Designing an Antibody Fv Against a Flavobacteriales Plasmid Stabilization Protein

The starting design was an antibody Fv that lay across helices and strands of a plasmid stabilization protein from Flavobacteriales.

Target sequence: MKIVWEDRALSDLKNAISFIKLQSPKNAEMVLEKLIKLSESLSNMPYKFPKEPVYNRENIRFVTKWSFKIIYQVENEMIIILRIFSIHQNPDKILE

Starting design: VH: EVQLVQSGAEVKKPGESLKISCKGSGYMFLIYKIGWVRQMPGKGLEWMGDIYPIRSETTYSEKFKVQVTISADKSISTAYLQWSSLKASDTAMYYCARIGPPMNRKLEGVIQYWGQGTLVTVSS VL: DIVMTQTPLSLSVTPGQPASISCRSSQSLLDSYGDTYLHWYLQKPGQSPQLLIYKVSNRASGVPDRFSGSGSGTDFTLKISRVEAEDVGVYYCSQSRTSPITFGQGTKVEIK

The two are predicted to dock like this:
Amino acid sequence: MKIVWEDRALSDLKNAISFIKLQSPKNAEMVLEKLIKLSESLSNMPYKFPKEPVYNRENIRFVTKWSFKIIYQVENEMIIILRIFSIHQNPDKILE
Amino acid sequence: EVQLVQSGAEVKKPGESLKISCKGSGYMFLIYKIGWVRQMPGKGLEWMGDIYPIRSETTYSEKFKVQVTISADKSISTAYLQWSSLKASDTAMYYCARIGPPMNRKLEGVIQYWGQGTLVTVSS
Amino acid sequence: DIVMTQTPLSLSVTPGQPASISCRSSQSLLDSYGDTYLHWYLQKPGQSPQLLIYKVSNRASGVPDRFSGSGSGTDFTLKISRVEAEDVGVYYCSQSRTSPITFGQGTKVEIK
């Protein structure tokens, strides 16, 4: 399956990594690599992670890594990364 | 703002080595490929190869793969193009270019930003 | 490698008149997901190339609407509805459907 990131997910990633980079450039690089690697692993059994409850769609799932919630959609032989969301934010902002 | 700033013009003799640079700023350097494009005097554009910094993965045009080395230093957001032994036929303008991130379908393979170019002159 | 062929290679245009540049690829630039990887760049005299149009018909930021792209498969066209003095330079089509990225020969546009 092809893994693609929507513009919003790239923006989310940029914002998260920029914050970490201010504290530790080395940690920012490691986090970036691990989040990308996690997204690539989603093509293997893409429905094994739970349905995302705010979207509430069978083909929209999520996985957590550290404080980040990776929200993705399974569609047309693709895994589409929709959001990189902080688990400490108000869940209502997921759809914003 | 996104910027690609290249090292200055070079005047070299055949057989000398050379390493030119392209420093990226104003964007997340690691997730965009940096490509190198040659333009011989009065000629068109030729893609030489690229590097994907987060993976340290390089791709070369068959024409250039034994002639140059492409590398990057992630700590200073800088890509390099390098010759071990220059030839007079290497005289050209060399551009670095930021290619859209492989992970983003909208801009995949699109060159949005170009460096100012580095003129390399190789003559005896 | 996918060969990109442009016609004409040189174009002399009266200001305010339309111009059209053709680009043909040796293989289809359409992928299995419906995207077509054909792009247009302009290199103005003494400048680096700049993106005009990506994926056939999408104008890059700041590009005037007098520029339009069209085509499909292997045949593509760049149109300038009214050529202005600032439009002079060399226009290149390019494909990124397969590695390596390849460019057309360029079309030099001049004002007569």

Every structure and outcome here was computed, and none was measured in an assay. Residues are numbered sequentially along each chain.

Heavy CDR-H1 and CDR-H2 covered a helical surface that included target Ile17, Leu32 and Ile36. Heavy CDR-H3 met the strand carrying target Trp5, and light Tyr33 rested against target Lys2 and Met78. Each candidate was compared with the reference, the best design up to that point.

1. The first candidate carried heavy P101L/E108T. Heavy Pro101 had grazed target Leu10, and heavy Glu108 had formed a salt bridge with target Lys2. With these edits, affinity was predicted to decrease. Heavy Leu101 settled against target Leu10, but heavy Met103 lost that contact, and heavy Thr108 found no steady partner. The added hydrophobic contact probably did not repay the lost charge pair.

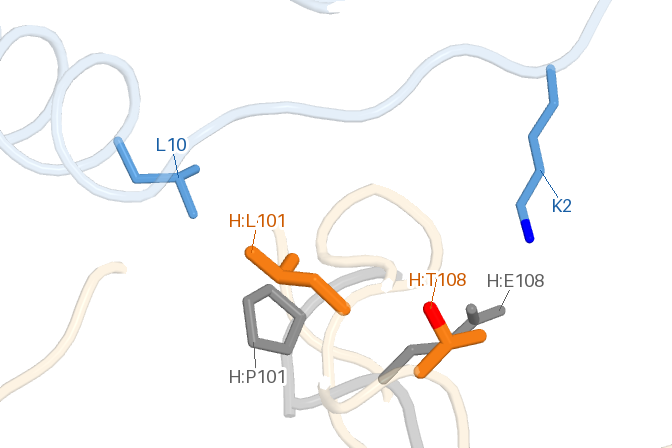
Heavy P101L/E108T is shown near target Lys2 and Leu10, with old side chains gray, new ones orange and target residues blue. Dashes in these pictures mark polar contacts in a single prediction; only those that persist from model to model count as bonds in the text.

2. Heavy I54E/R55Q altered CDR-H2, where Ile54 had lain against target Leu32, Glu33 and Ile36, and heavy Arg55 had paired with target Glu40. The modelled hold on the target loosened greatly. The binder could not be placed reliably, so its new contacts were unknown. Adding a negative charge and removing a positive one plausibly suited this hydrophobic, acid-lined surface poorly.

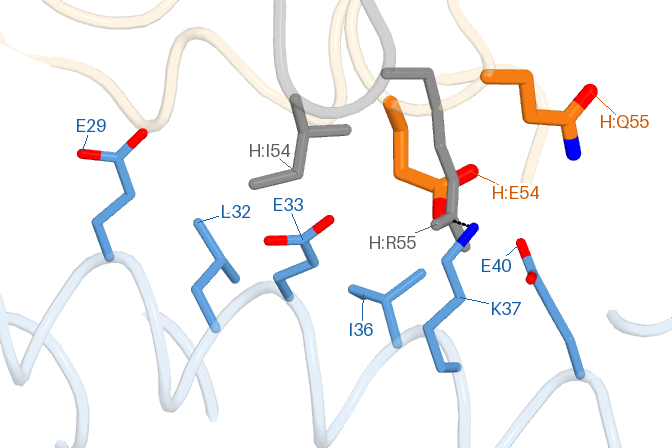
Heavy I54E/R55Q is shown with target Leu32, Glu33, Ile36 and Glu40.

3. In heavy L30K/M103F, the original leucine had touched target Glu29 and Leu32. The methionine had touched target Trp5, Leu10 and Ile36 while hydrogen bonding to Trp5, backbone to backbone. Grafting the pair onto the reference weakened its predicted grip. Heavy Phe103 kept the methionine's contacts, and heavy Lys30 formed salt bridges with target Glu29 and Glu33. However, heavy Lys74 lost its bridge to target Glu29, and heavy Asn104 its hydrogen bond to target Trp5. The new lysine may have competed with an existing one.

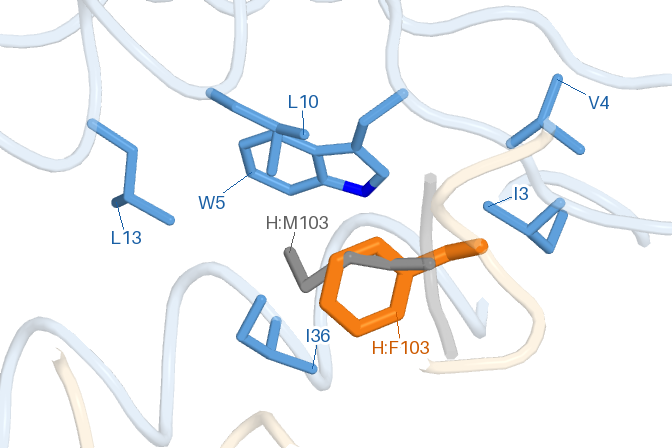
Heavy M103F is shown among target Trp5, Leu10, Leu13 and Ile36.

4. Heavy R55N/R105H replaced two arginines, the first paired with target Glu40 and the second lying against target Val4. Predicted affinity fell. Neither replacement kept a steady contact, which suggested that both sites needed a side chain with suitable reach or charge.

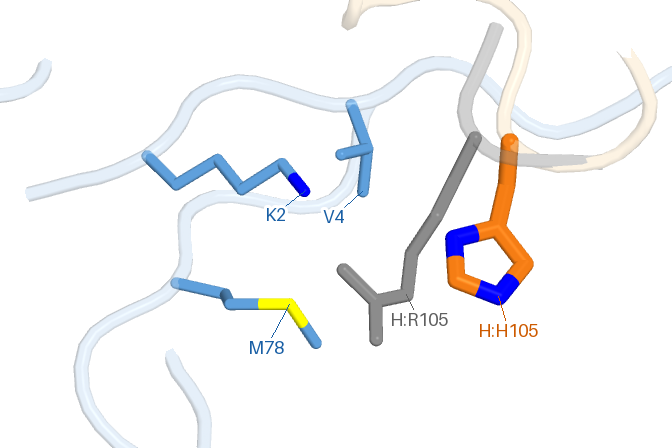
Heavy R105H is shown beside target Lys2, Val4 and Met78.

5. Heavy R105L was combined with light Y33F. The arginine had contacted target Val4, and the tyrosine target Lys2 and Met78. The computed hold loosened. Both new residues kept those partners, although heavy Met28 drew away from target Ile17 and Leu32, and heavy Met103 from target Leu10. Contacts at the edited sites did not explain the decline.

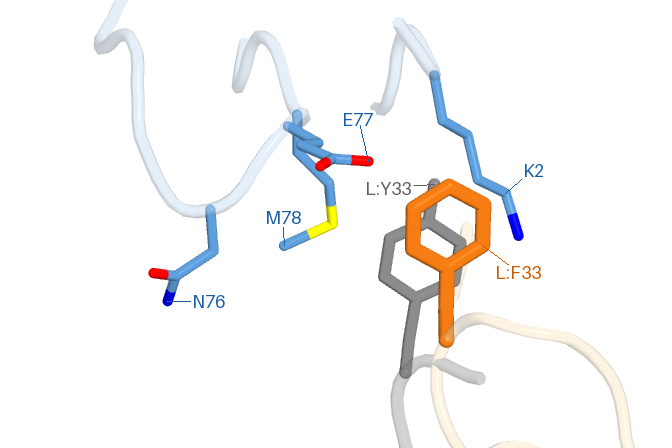
Light Y33F is shown with target Lys2, Asn76, Glu77 and Met78.

6. Heavy R55K changed only the arginine paired with target Glu40. This edit improved the predicted grip, and the candidate replaced the starting design as the reference. Heavy Lys55 made the same salt bridge, so the gain came without a new partner. Lysine's shorter side chain and compact charge may have fitted the site better.

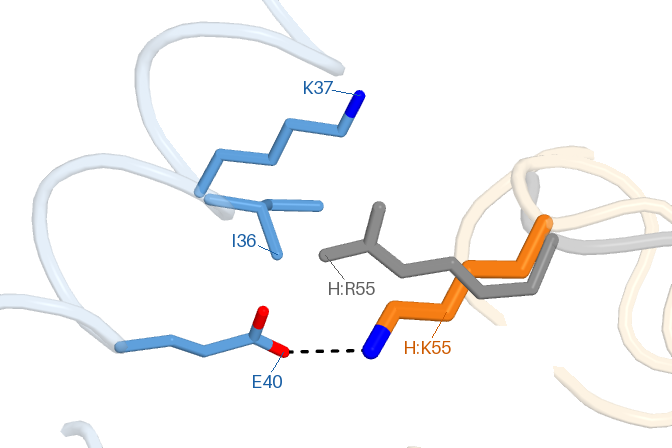
Heavy R55K is shown near target Ile36, Lys37 and Glu40.

7. Heavy M28L came with light Y37F. The methionine had rested on target Lys14, Ile17 and Leu32, while the tyrosine had only brushed target Lys2. Affinity was predicted to stay about the same, and neither edit was kept. Heavy Leu28 retained target Lys14 and Ile17 but not Leu32, and light Phe37 made no steady contact. These conservative replacements apparently gave up little of value.

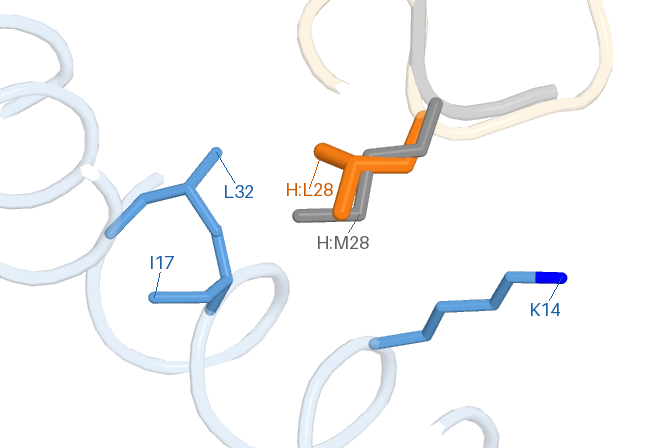
Heavy M28L is shown with target Lys14, Ile17 and Leu32.

8. Heavy K55R/R105S changed the lysine paired with target Glu40 and the arginine that lay on target Val4, near the like charge of target Lys2. The modelled hold weakened. The salt bridge and the valine contact survived, but heavy Met28 lost target Ile17 and Leu32, and heavy Tyr32 lost a hydrogen bond to target Lys14. Undoing the favorable lysine edit could have explained the decline, leaving the serine's effect uncertain.

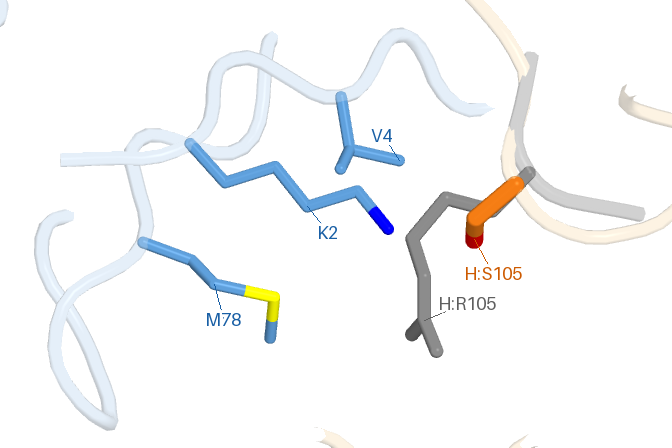
Heavy R105S is shown beside target Lys2, Val4 and Met78.

9. Heavy K55V was joined by light Y33D. The lysine had paired with target Glu40, and the tyrosine had covered target Lys2 and Met78. Placing these edits on the reference greatly loosened its predicted grip. No dependable arrangement of the complex emerged. Valine could not supply a salt bridge, and aspartate was probably a poor substitute for a ring beside methionine, but their effects could not be separated.

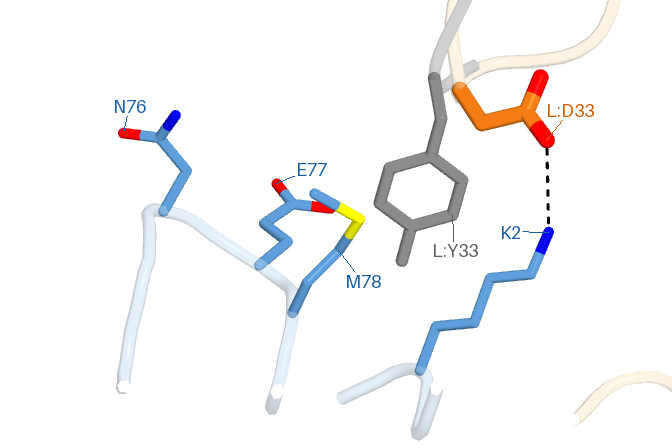
Light Y33D is shown with target Lys2, Asn76, Glu77 and Met78.

10. Heavy M28L was made alone, at the methionine touching target Lys14, Ile17 and Leu32. Expected affinity was essentially unchanged, and the reference stood. Leucine reached all three residues, suggesting that either hydrophobic side chain could serve.

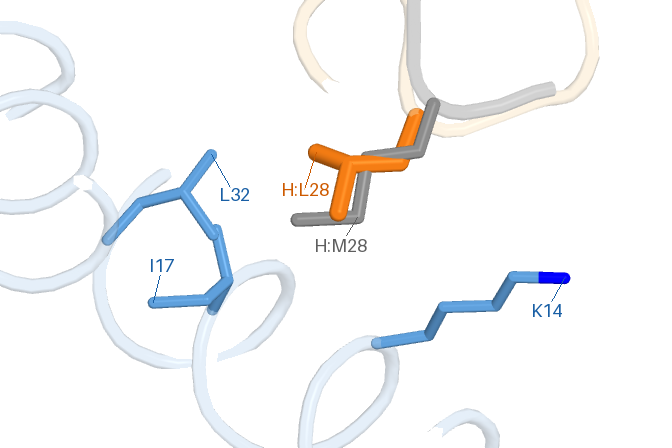
Heavy M28L is shown against target Lys14, Ile17 and Leu32.

11. Heavy M28L/L30N changed that same methionine along with the leucine touching target Glu29 and Leu32. The computed hold tightened, and both edits entered the reference. Heavy Asn30 only skimmed the old partners, while heavy Leu28 lay against target Leu13, Lys14 and Ile17. The backbones of heavy Gly26 and Arg105 gained hydrogen bonds to target Lys14 and the target Trp5 backbone, respectively, although a few contacts disappeared, including the bond from heavy Tyr32. Since M28L alone had been neutral, L30N probably made the difference in this pairing, perhaps by letting the loop settle differently.

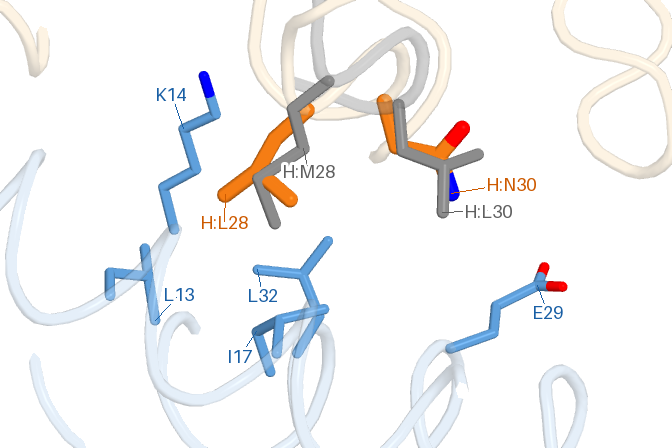
Heavy M28L/L30N is shown with target Leu13, Lys14, Ile17, Glu29 and Leu32.

12. Heavy M103F was paired with light Y33L. The methionine had contacted target Trp5 and Ile36, and the tyrosine target Lys2, Glu77 and Met78. Adding these edits sharply weakened the predicted grip. Heavy Phe103 kept the old contacts and added target Leu10, but light Leu33 merely grazed target Lys2. Heavy Arg105 lost its backbone bond to target Trp5 and a salt bridge with target Glu6. Poorer contact along the strands was a likely cause.

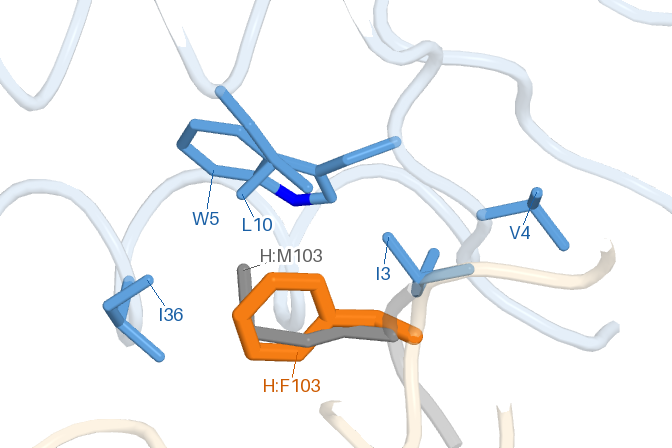
Heavy M103F is shown among target Val4, Trp5, Leu10 and Ile36.

13. Heavy Y27F/M103Y replaced a tyrosine that had brushed target Lys14 and the methionine on target Trp5 and Ile36. Affinity was predicted to fall steeply. Heavy Phe27 had no steady contact, while heavy Tyr103 kept the methionine's partners and hydrogen bonded to target Glu40. Heavy Arg105 again lost its links to target Trp5 and Glu6. A rigid ring may have disturbed CDR-H3, although no edit at heavy 103 was tested alone.

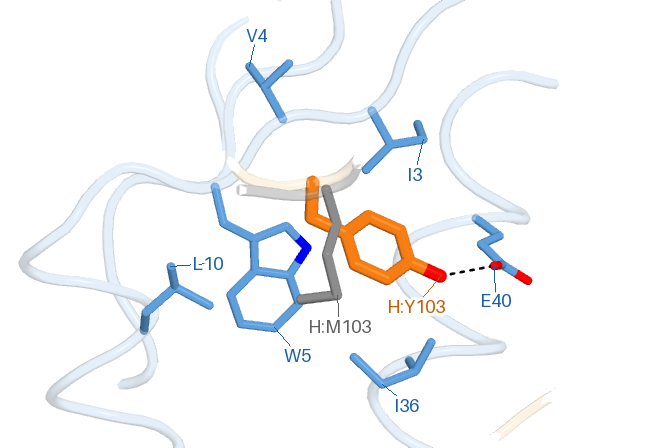
Heavy M103Y is shown with target Trp5, Leu10, Ile36 and Glu40.

14. Heavy K55T accompanied light Y37N. The lysine had bridged to target Glu40, and the tyrosine had scarcely reached target Lys2. The modelled hold became much looser. Neither new residue made steady contact, and heavy Arg105 lost the same two links, this time with heavy Met103 intact. The missing positive charge was a plausible cause, since every candidate with a neutral residue at heavy 55 had fared worse, though always alongside another edit.

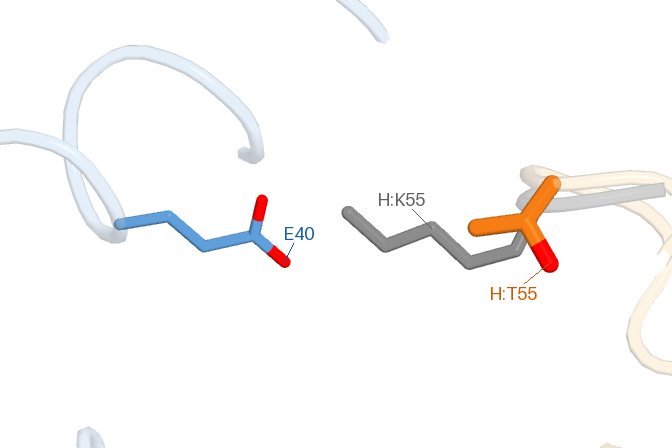
Heavy K55T is shown near target Glu40.

15. Heavy I111M was combined with light Y37F. The isoleucine, in CDR-H3, had made no steady target contact, and the tyrosine had lightly touched target Lys2. Grafting them onto the reference improved its predicted grip, and both edits were kept. Neither new residue steadily touched the target, while heavy Asn104 lost target Leu10 and light Tyr33 lost target Glu77. The contacts did not explain the gain, which may have arisen within the antibody.

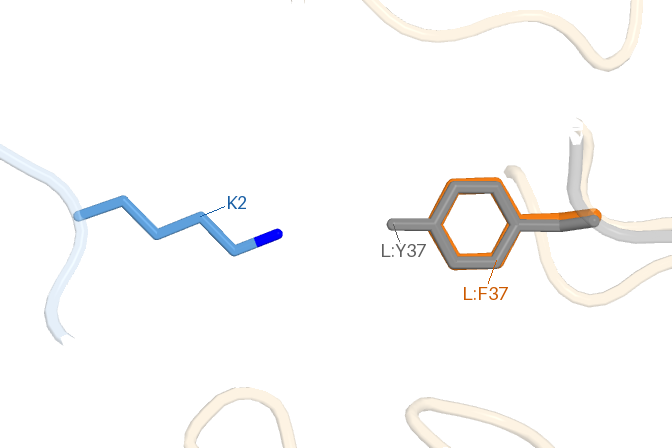
Light Y37F is shown near target Lys2.

Candidate 15 was the best overall, carrying heavy M28L/L30N/R55K/I111M and light Y37F. Its interface was modelled with confidence, and its predicted binding was far better than at the start.

Final design: VH: EVQLVQSGAEVKKPGESLKISCKGSGYLFNIYKIGWVRQMPGKGLEWMGDIYPIKSETTYSEKFKVQVTISADKSISTAYLQWSSLKASDTAMYYCARIGPPMNRKLEGVMQYWGQGTLVTVSS VL: DIVMTQTPLSLSVTPGQPASISCRSSQSLLDSYGDTFLHWYLQKPGQSPQLLIYKVSNRASGVPDRFSGSGSGTDFTLKISRVEAEDVGVYYCSQSRTSPITFGQGTKVEIK

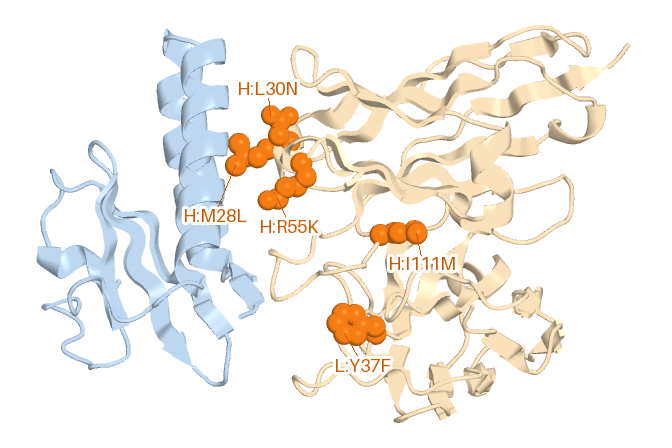
The final complex is shown with the target pale blue, the binder pale orange and side chains that differ from the start as orange spheres.

On the target's helices, the predictions favored leucine or methionine at heavy 28, with heavy Ile31 and Ile54 retained against target Leu32 and Ile36. Beside heavy Leu28, they preferred asparagine to leucine at heavy 30. Target Glu40 was best met by a positive charge at heavy 55, with lysine ahead of arginine.

Along the strands, the favored design kept heavy Met103 and Arg105, both bonded to the target Trp5 backbone, and light Tyr33 against target Lys2 and Met78. Salt bridges completed the interface, from heavy Lys74 to target Glu29 and Glu33, heavy Lys106 to target Asp7, and heavy Glu108 to target Lys2. On the less certain evidence of paired edits, the predictions favored heavy Met111 with light Phe37, and disfavored an acid at heavy 54, a neutral residue at heavy 55, a ring at heavy 103, and replacement of heavy Arg105, heavy Glu108 or light Tyr33.